# Substitutions in a minibinder against a histidine biosynthesis protein

Target, a histidine biosynthesis protein from Gammaproteobacteria (possibly one domain of it): MQIIPVIDLKDHHVVHAVKGNRAEYVPVRSSLCKEPDIDRVIEAFLSLYDFKMFYIADLNAITACESVHQSFLLDVFRRYPDRQFWVDSGNHAVQRYFQGFANYLPVIGSESLIDDDVEHIERLSEDFVLSLDYSANGRLGSSLIFDNPKLWPNAIIIMTLAQVGSELGPDFAKLDYYCREFPEKRIIAAGGIRHKQDLVELQKIGVNDVLIASALHSGALSENDIKQIANNEFE

Starting binder, 82 residues: GITEEEFRRRAREIIREVIEEFKDEGKLSDSELEELEEIALKRARKGFDEGEFDDEEEMVEFLRAFIWRLFRVKIIELYGSF

In silico complex, binder last:
């Protein structure tokens, strides 16, 4: 199973959840909470395991369509040429600034697409990752992308916001549906991952890729758990 | 385009309707939902003043997509990522 650490970027800093019903984060083996610099966070994740891929949510770009991180992220791609970066910028026009980097893939979230964007999605026949985003009340974004699987790339994130920061775990039923209905697609789980057992159950239904932040930061996944799961060594 | 009167009547209604969809999820407090409403109203006013909306349908689609992105980012800020 491939574990993909998640990095949330705001105003040139990595942000963590510090509110809600949670106490302070239990540090992962390194102190991520003390140094919000992106290189320090990447190095902290690499101290746990040799992760090949990272997911970056550019929160400024997602909410404001601002390209405040253009040169910042280009420099990250250059500093880590042996790592792959999946970047959600919300606005697909911003993603054009990163074209030509071998270690970059854009993530396009369904909540960032209107019907007109979907009609032109074939111009993005370049490799990209599609995120199908859900709230508790249903689909977020244009129904055209959800209802037209012929337009999907190979890699599909199923992002379930209701499960984010909850004790409910992953939405196993939804993920099972996507794995059964689209067995040729690479289905990536996002939201609700609490511990190793969740990853074991996800693998049984056909999910081999996962986005994780909270369980890495809290230490709910130990270094040994990460090694076993990433090396497909389930007891 | 849409008129100032149409904007004033409709923008708040659209924003409240979308925000109401998230109220039952229990992820955001009433004050956090009010914050999203205020951000969306400011963005709607800017878009109207700059002529970004050709008609009410375009304003509705824009505001729904914008609020969905705000909700996603707010969840990440409050509860952390995945």
């Amino acid at each position: 199973m491939q574990i993909i650490p998640v990095i949330d970027l705001k105003d040139h800093h990595v942000v963590h959840a510090v509110k809600g019903n949670r106490a302070e984060y239990v540090p992962v083996r390194s102190s991520l909470c003390k140094e919000p610099d992106i290189d320090r966070v990447i190095e902290a994740f690499l101290s746990l395991y040799d992760f090949k891929m990272f997911y970056i949510a550019d929160l400024n770009a997602i909410t404001a369509c601002e390209s405040v991180h253009q040169s910042f992220l280009l420099d990250v791609f250059r500093r880590y040429p042996d790592r792959q970066f999946w970047v959600d910028s919300g606005n697909h026009a911003v993603q054009r600034y990163f074209q030509g980097f071998a270690n970059y893939l854009p993530v396009i979230g369904s909540e960032s697409l209107i019907d007109d964007d979907v009609e032109h999605i074939e111009r993005l026949s370049e490799d990209f990752v599609l995120s199908l985003d859900y709230s508790a009340n249903g689909r977020l974004g244009s129904s055209l992308i959800f209802d037209n699987p012929k337009l999907w790339p190979n890699a599909i994130i199923i992002m379930t916001l209701a499960q984010v920061g909850s004790e409910l775990g992953p939405d196993f039923a939804k993920l099972d549906y996507y794995c059964r209905e689209f067995p040729e697609k690479r289905i990536i789980a996002a939201g609700g991952i609490r511990h190793k057992q969740d990853l074991v159950e996800l693998q049984k239904i056909g999910v081999n890729d996962v986005l994780i932040a909270s369980a890495l930061h809290s230490g709910a996944l130990s270094e040994n758990d990460i090694k076993q799961i990433a090396n497909n060594e389930f007891e | 385009g849409i008129t100032e009167e149409e904007f004033r009547r409709r923008a708040r209604e659209i924003i409240r309707e979308v925000i109401e969809e998230f109220k039952d999820e229990g992820k955001l407090s009433d004050s956090e939902l009010e914050e999203l409403e205020e951000i969306a109203l400011k963005r709607a006013r800017k878009g109207f003043d700059e002529g970004e909306f050709d008609d009410e349908e375009e304003m509705v689609e824009f505001l729904r997509a914008f609020i969905w992105r705000l909700f996603r980012v707010k969840i990440i800020e409050l509860y952390g990522s995945f």

The binder meets the target mainly through helix 3 and its C-terminal tail. The site combines nonpolar target residues, including Val6, Leu59, Ile62, Met159 and Leu161, with the acids Asp8, Asp88 and Glu111. Binder helix 1 lies against the target loop running from Ser135 to Gly141.

Structures and outcomes alike come from a prediction model, so they are plausible estimates rather than measurements. Substituted residues always belong to the binder.

## 1. Glu21Trp + Lys27Arg + Glu77Gln

The Glu21 backbone hydrogen-bonds to target Asn137, Lys27 bonds to the backbone of target Ala162 and Val164, and Glu77 forms a salt bridge with target Lys10. Predicted binding is about the same, so the starting design remains the current lead.

Trp21 adds packing against target Asn137 and Leu140, Arg27 reaches more target backbone, and Gln77 trades the salt bridge for contact with target Tyr25. Lost packing at binder Ile76 may offset the gains.

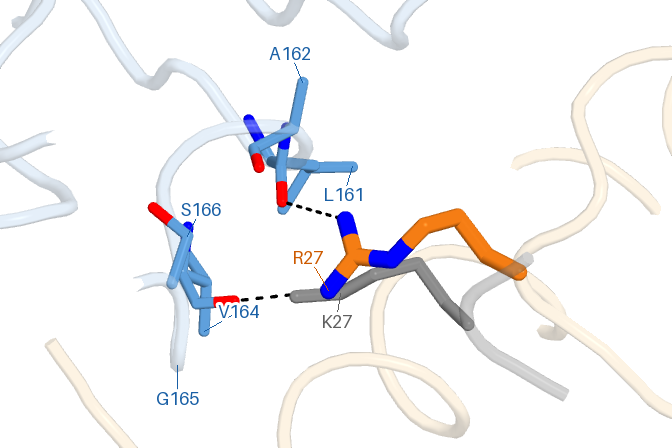
Lys27Arg, with the old side chain gray, the new one orange, and target residues including Leu161, Ala162 and Val164 blue. The close-ups each come from a single predicted structure, whose polar contacts are dashed; the description keeps to bonds found in a majority of the models.

## 2. Glu25Ser + Leu70Ile + Arg72Ser

Glu25 hydrogen-bonds to target Ser135 and Ala136, Leu70 rests on target Thr63, and Arg72 pairs with target Asp88 and Glu111. Predicted binding is far weaker, and the set is dropped.

The binder can no longer be placed reliably. Shortening two well-connected side chains at once is a plausible cause.

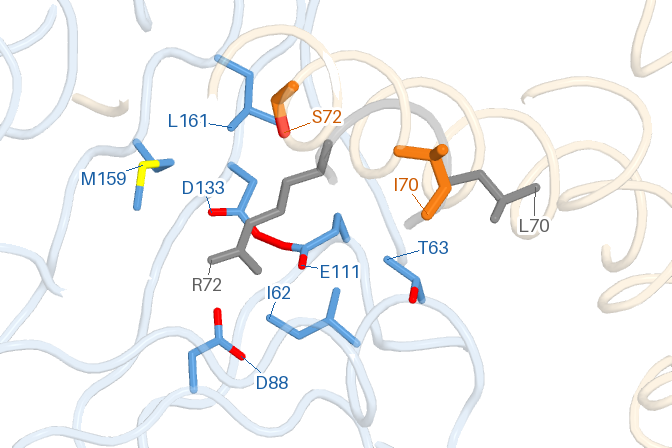
Arg72Ser and Leu70Ile near target Thr63, Asp88 and Glu111.

## 3. Glu25Arg + Tyr79Trp

Glu25 holds target Ser135 and Ala136, while Tyr79 leans on target Val164. The pair is expected to reduce affinity and is not kept.

Trp79 shifts to target Lys19 and Gly165, and Arg25 finds no lasting partner. Arginine cannot accept hydrogen bonds as glutamate does, which may loosen the hold on the loop.

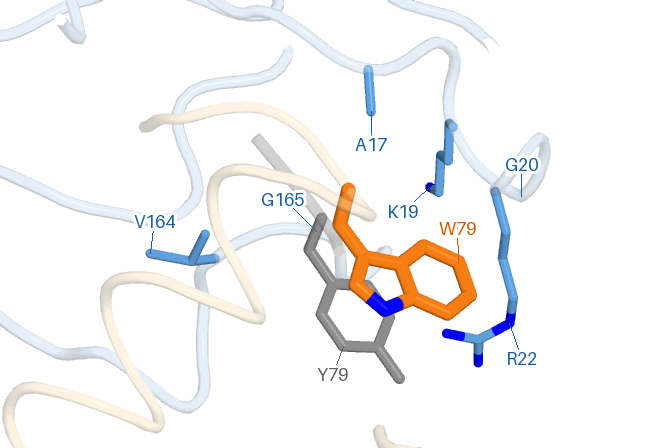
Tyr79Trp beside target Lys19, Val164 and Gly165.

## 4. Lys27Leu + Ile75Leu

Lys27 bonds to the backbone of target Ala162 and Val164, and Ile75 touches that same valine. The substitutions are predicted to be tolerated, without displacing the current lead.

Neither leucine keeps a consistent contact. The old contacts may be dispensable, or new hydrogen bonds from binder Glu61 and Trp68 may compensate.

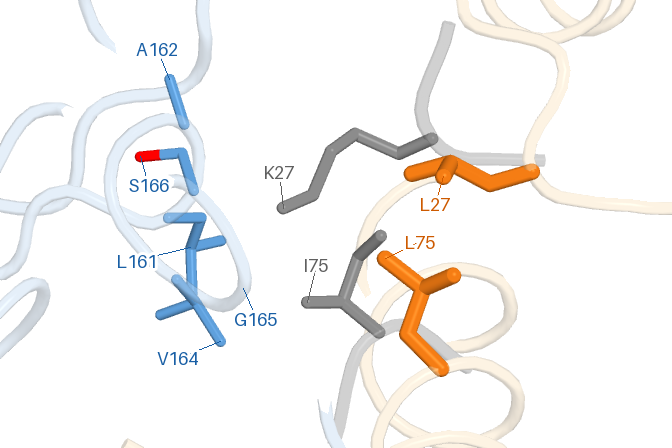
Lys27Leu and Ile75Leu near target Ala162 and Val164.

## 5. Glu61Gln + Leu70His + Glu77Leu

Glu61 has no regular partner, Leu70 touches target Thr63, and Glu77 pairs with target Lys10. Predicted binding is stronger, and this design becomes the current lead.

Gln61 lies against target Ile114 and hydrogen-bonds to target Asp115, an acid that probably suits a neutral amide better than another acid. His70 adds a bond to the backbone of target Thr63. Leu77 nestles among target Lys10, Val15, Tyr25 and Leu59. Any of the three could supply the gain.

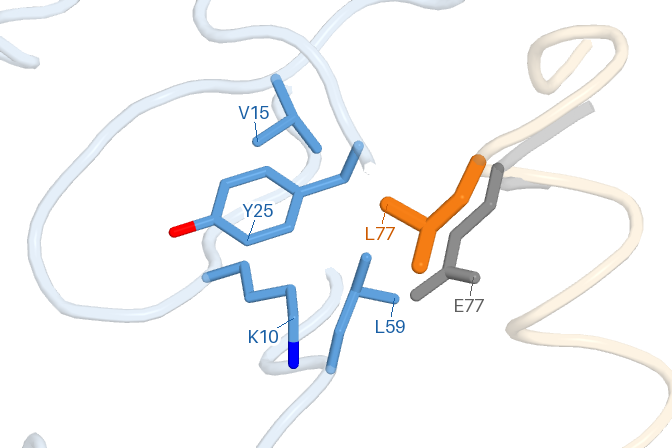
Glu77Leu among target Lys10, Val15, Tyr25 and Leu59.

## 6. Glu58Lys + Phe62Met

Both original residues only graze target Ile114. The pair is expected to enhance affinity and is carried forward.

Lys58 and Met62 now both pack against that isoleucine, and Lys58 forms a salt bridge with target Asp116. The charge reversal likely suits this acidic edge, while flexible methionine may fit more closely than a rigid ring.

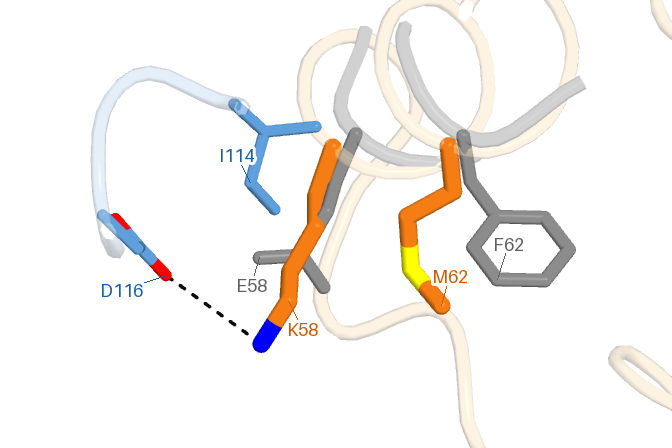
Glu58Lys and Phe62Met beside target Ile114 and Asp116.

## 7. Phe66Arg + Val73Ala + Ile75Phe

Phe66 skims target Thr63, Val73 sits against target Leu59, Ile62 and Thr63, and Ile75 meets target Val164. The combination is predicted to be very damaging and is discarded.

Arg66 makes no stable contact, and Phe75 still meets the valine. Ala73 retains only the threonine, so an underfilled hydrophobic patch is a likely contributor.

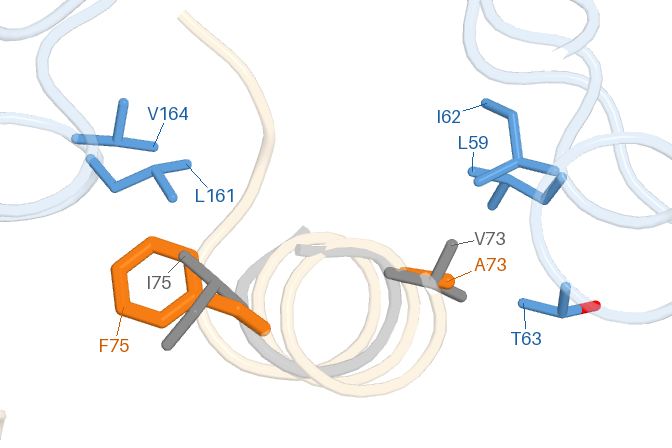
Val73Ala and Ile75Phe with target Leu59, Ile62, Thr63 and Val164.

## 8. Arg69Leu + Leu78Glu + Ser81Phe

Arg69 hydrogen-bonds to the backbone of target Ile62, Leu78 touches target Arg22, and Ser81 bonds to target Asp8 and Ser214. Predicted binding is weaker, so the current lead stands.

Leu69 preserves packing but not the hydrogen bond, Glu78 hardly reaches the target, and Phe81 exchanges its bonds for contact with target Val6. Nonpolar contact seems a poor replacement for these polar links.

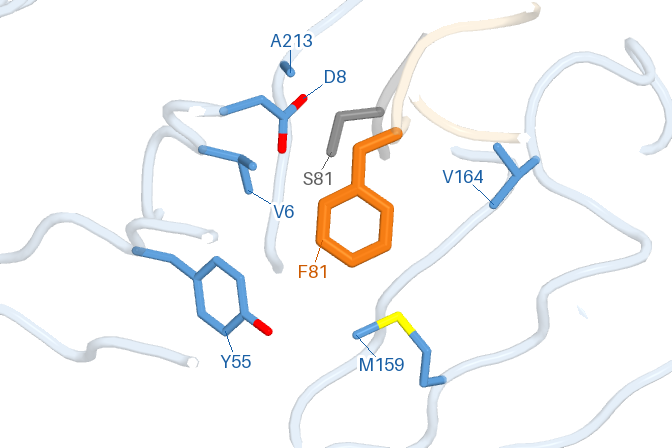
Ser81Phe near target Val6 and Asp8.

## 9. Phe71Tyr + Arg72Gln + Phe82His

Phe71 touches target Leu161, and Arg72 bridges target Asp88 and Glu111. Phe82 fills a pocket lined by target Val6, Met159, Val164, Ala190, Gly191 and Leu211. The set is expected to reduce affinity sharply and is dropped.

Tyr71 keeps its contact, Gln72 lacks the salt bridges, and His82 reaches only part of the pocket. A smaller, more polar ring probably suits that greasy lining poorly, though its effect is not isolated.

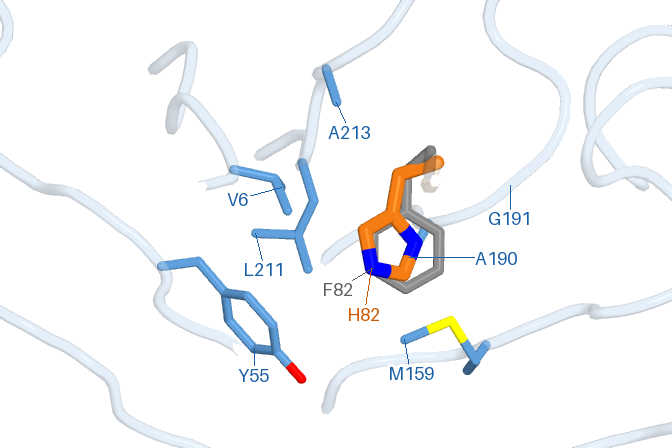
Phe82His among target Val6, Met159, Ala190 and Leu211.

## 10. Gln61Tyr + Met62Trp + Ala65Tyr

Gln61 bonds to target Asp115, Met62 rests on target Ile114, and Ala65 lightly brushes target Glu111 and Ile114. With the three aromatics, predicted binding is weaker, and none is kept.

Tyr61 touches the isoleucine but loses the hydrogen bonds, Trp62 disengages, and Tyr65 gains no real packing. This face may not accommodate so much bulk.

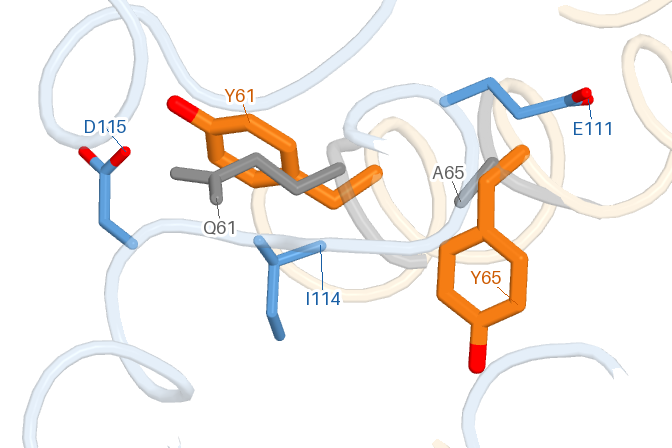
Gln61Tyr and Ala65Tyr beside target Glu111, Ile114 and Asp115.

## 11. Trp68Val + Leu78Pro + Tyr79Phe

Trp68 covers target Leu140 and Gly141. In the current lead, Leu78 touches target Arg22 and Tyr79 hydrogen-bonds to it. This step is predicted to be highly damaging and is set aside.

Val68 meets target Glu111 and Leu140, while Pro78 and Phe79 make only glancing contact. Proline may distort the end of helix 3, and phenylalanine lacks tyrosine's bonding hydroxyl.

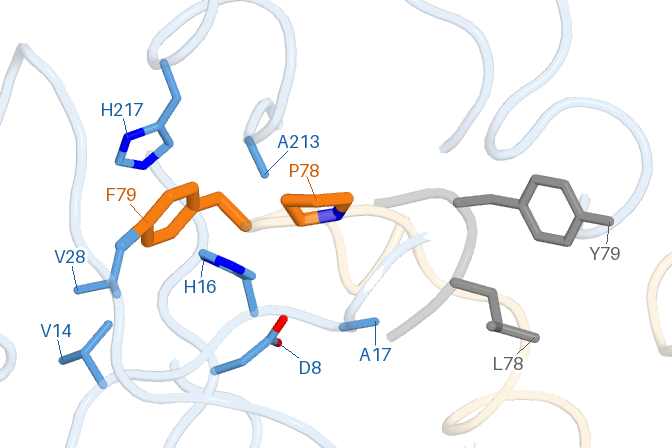
Tyr79Phe and Leu78Pro near target His16, Ala17 and Ala213, with the old binder overlaid on the new pose.

## 12. Asp24Ser + Trp68Phe + Leu78Lys

Asp24 has no persistent contact, Trp68 covers target Leu140 and Gly141, and Leu78 touches target Arg22. The trio is predicted to be advantageous and enters the current lead.

Ser24 hydrogen-bonds to target Asn137, Phe68 covers the same residues with a smaller ring, and Lys78 scarcely meets the target. Binder Phe22 also regains target Leu140. A closer fit along this target loop may explain the improvement.

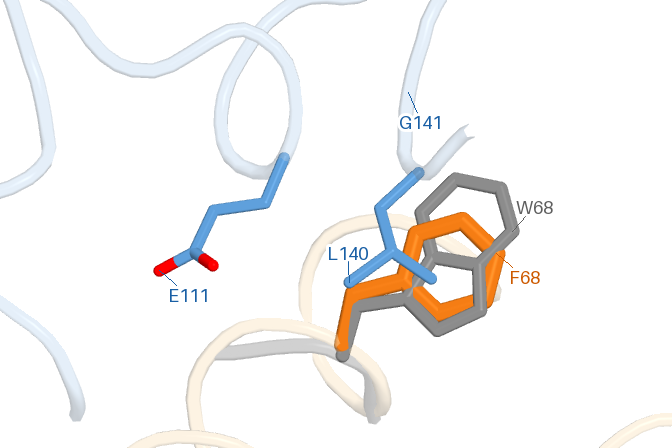
Trp68Phe with target Glu111, Leu140 and Gly141.

## 13. Glu21Asn + Arg72Val + Lys78Leu

The Glu21 backbone bonds to target Asn137, and Lys78 is nearly free. Arg72 engages target Tyr55, Asp88, Glu111, Met159 and Leu161. Predicted binding is essentially unchanged, and the current lead stays.

Val72 loses the salt bridges but still touches target Glu111 and Leu161. Asn21 adds a bond to target Asn137, and Leu78 recovers target Arg22. Either these gains compensate, or the salt bridges are worth less than they appear.

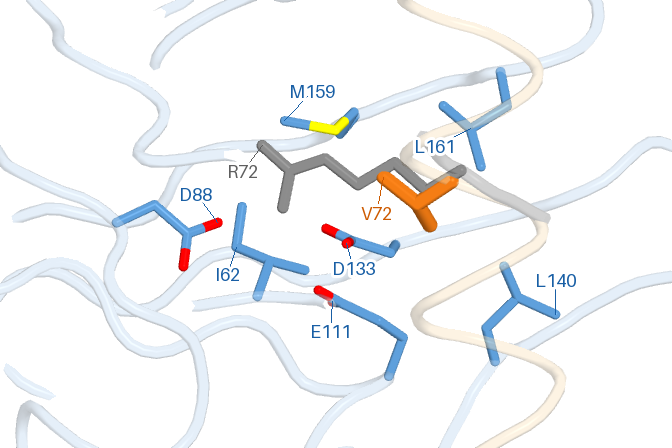
Arg72Val near target Asp88, Glu111 and Leu161.

## 14. Arg69Tyr + Arg72Trp + Val73Ile

Arg69 and Val73 both contact target Ile62, while Arg72 pairs with target Asp88 and Glu111. Affinity is expected to fall steeply, and the set is discarded.

No dependable bound arrangement emerges. Three bulkier neighbours may crowd the centre of the site, but there are no contacts to confirm this.

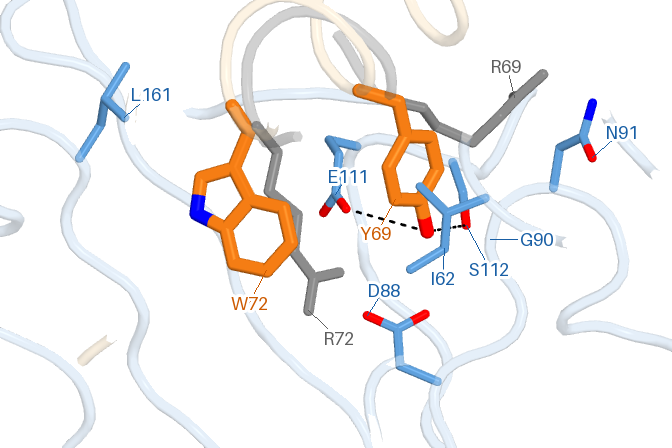
Arg69Tyr and Arg72Trp near target Ile62, Asp88 and Glu111.

## 15. Glu25Gln + Ala65Gly + Leu77Ile

Glu25 hydrogen-bonds to target Ser135, Ala136 and Asn137, Ala65 makes only faint contact, and Leu77 rests on target Leu59. Predicted binding is weaker, leaving the current lead in place.

Gln25 merely touches target Ala136, suggesting that the loop prefers a carboxylate. Ile77 shifts to target Tyr25, and Gly65 may destabilize the helix.

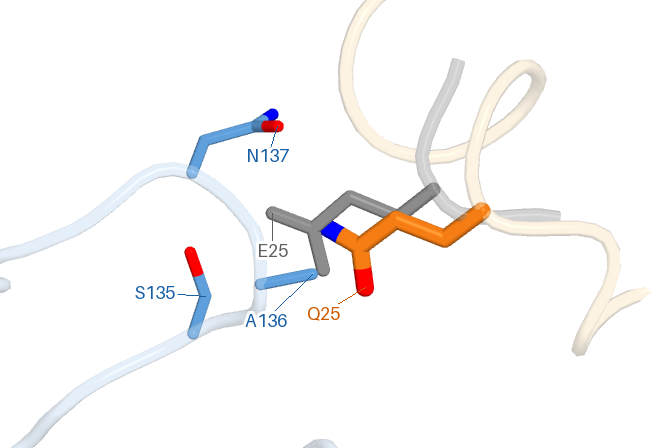
Glu25Gln beside target Ser135, Ala136 and Asn137.

## 16. Arg72Met + Leu77His

Arg72 bridges target Asp88 and Glu111, and Leu77 lies against target Leu59. The pair is predicted to be severely damaging and is not kept.

Met72 retains the packing without the polar bonds, and His77 sits among target Asp8, Tyr25 and Leu59. Since valine at 72 is tolerated in step 13, lost charge alone is an incomplete explanation. The polar histidine and a looser hold by binder Glu25 may contribute.

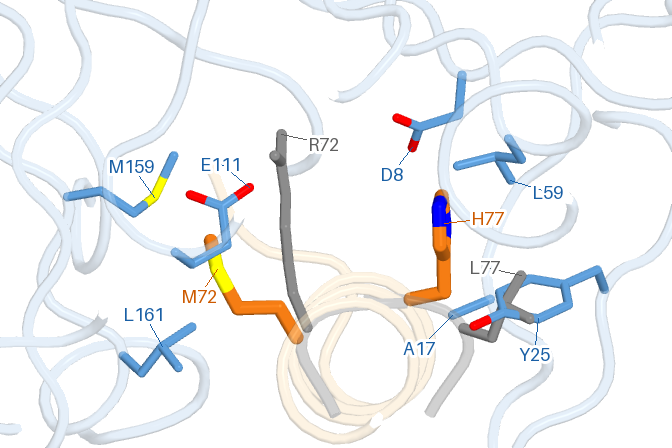
Arg72Met and Leu77His with target Tyr25, Leu59, Glu111 and Met159.

## 17. Lys27Pro + Arg69Asn + Arg72Ile

Lys27 bonds to the backbone of target Ala162 and Val164, Arg69 to that of target Ile62, and Arg72 to target Asp88 and Glu111. Predicted binding is much weaker, so the current lead is retained.

Pro27 loses contact, Asn69 bonds to target Ser112 instead, and Ile72 keeps only target Leu161. Contacts at 27 and 72 are lost without net penalty in steps 4 and 13, so the cause may be position 69, proline's rigidity or the accumulated losses.

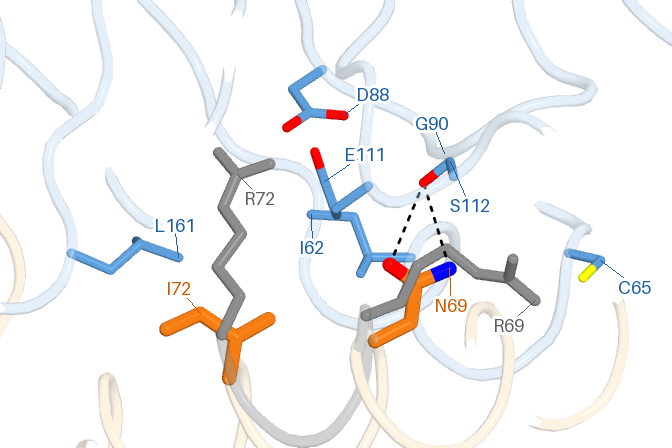
Arg72Ile and Arg69Asn near target Ile62, Glu111, Ser112 and Leu161.

## 18. Gln61Ala + Ala65Ile + Ser81Tyr

Gln61 bonds to target Asp115, Ala65 sits loosely by target Ser112, and Ser81 bonds to target Asp8 and Ser214. The set is expected to reduce affinity greatly and is dropped.

Ala61 only skims target Ile114, Ile65 presses on target Ser112, and Tyr81 lies against target Val164, Gly165 and Ser214. The added packing apparently cannot repay hydrogen bonds lost at binder positions 61, 81 and, indirectly, 25.

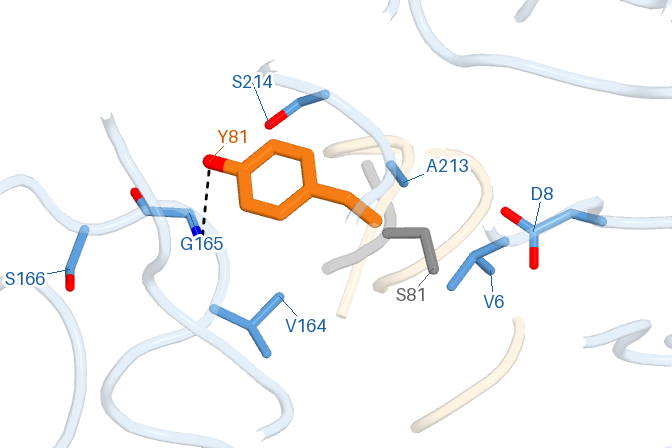
Ser81Tyr near target Asp8, Val164, Gly165 and Ser214.

## The final design and what the target wants

The best design is the one from step 12: GITEEEFRRRAREIIREVIEEFKSEGKLSDSELEELEEIALKRARKGFDEGEFDDEEKMVQMLRAFIFRHFRVKIILKYGSF

It carries Asp24Ser + Glu58Lys + Glu61Gln + Phe62Met + Trp68Phe + Leu70His + Glu77Leu + Leu78Lys. Its predicted binding is far stronger than that of the start, and its interface is modelled with confidence.

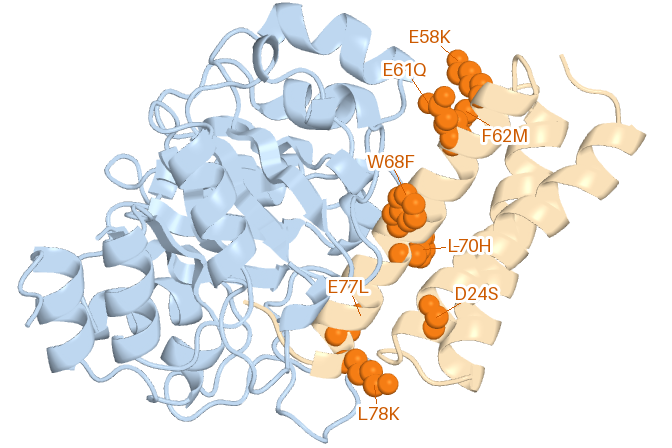
The final complex, with the target pale blue, the binder pale orange and side chains that differ from the start as orange spheres.

Because every step changes several residues, individual preferences are inferences. At the centre, the predictions favor nonpolar side chains that fill the available space: binder Phe82 in the target's hydrophobic pocket, Val73 and Leu77 against target Leu59, and Phe68 over target Leu140. Arginine is the best-supported choice at binder positions 69 and 72, although one combination containing Val72 is tolerated.

Around that core, they favor matched polar groups: binder Ser24 and Glu25 at the target's Ser135 to Asn137 loop, His70 at target Thr63, and a small Ser81 by target Asp8. The target's Ile114, Asp115 and Asp116 edge appears to suit flexible Met62, neutral Gln61 and positive Lys58 on the binder.

Binder positions 21, 27, 75 and 78 look more forgiving. The predictions disfavor combinations that remove the carboxylate at 25, shrink 73, make 82 polar, put aromatics at 81 or across 61, 62 and 65, or introduce proline at 27 or 78.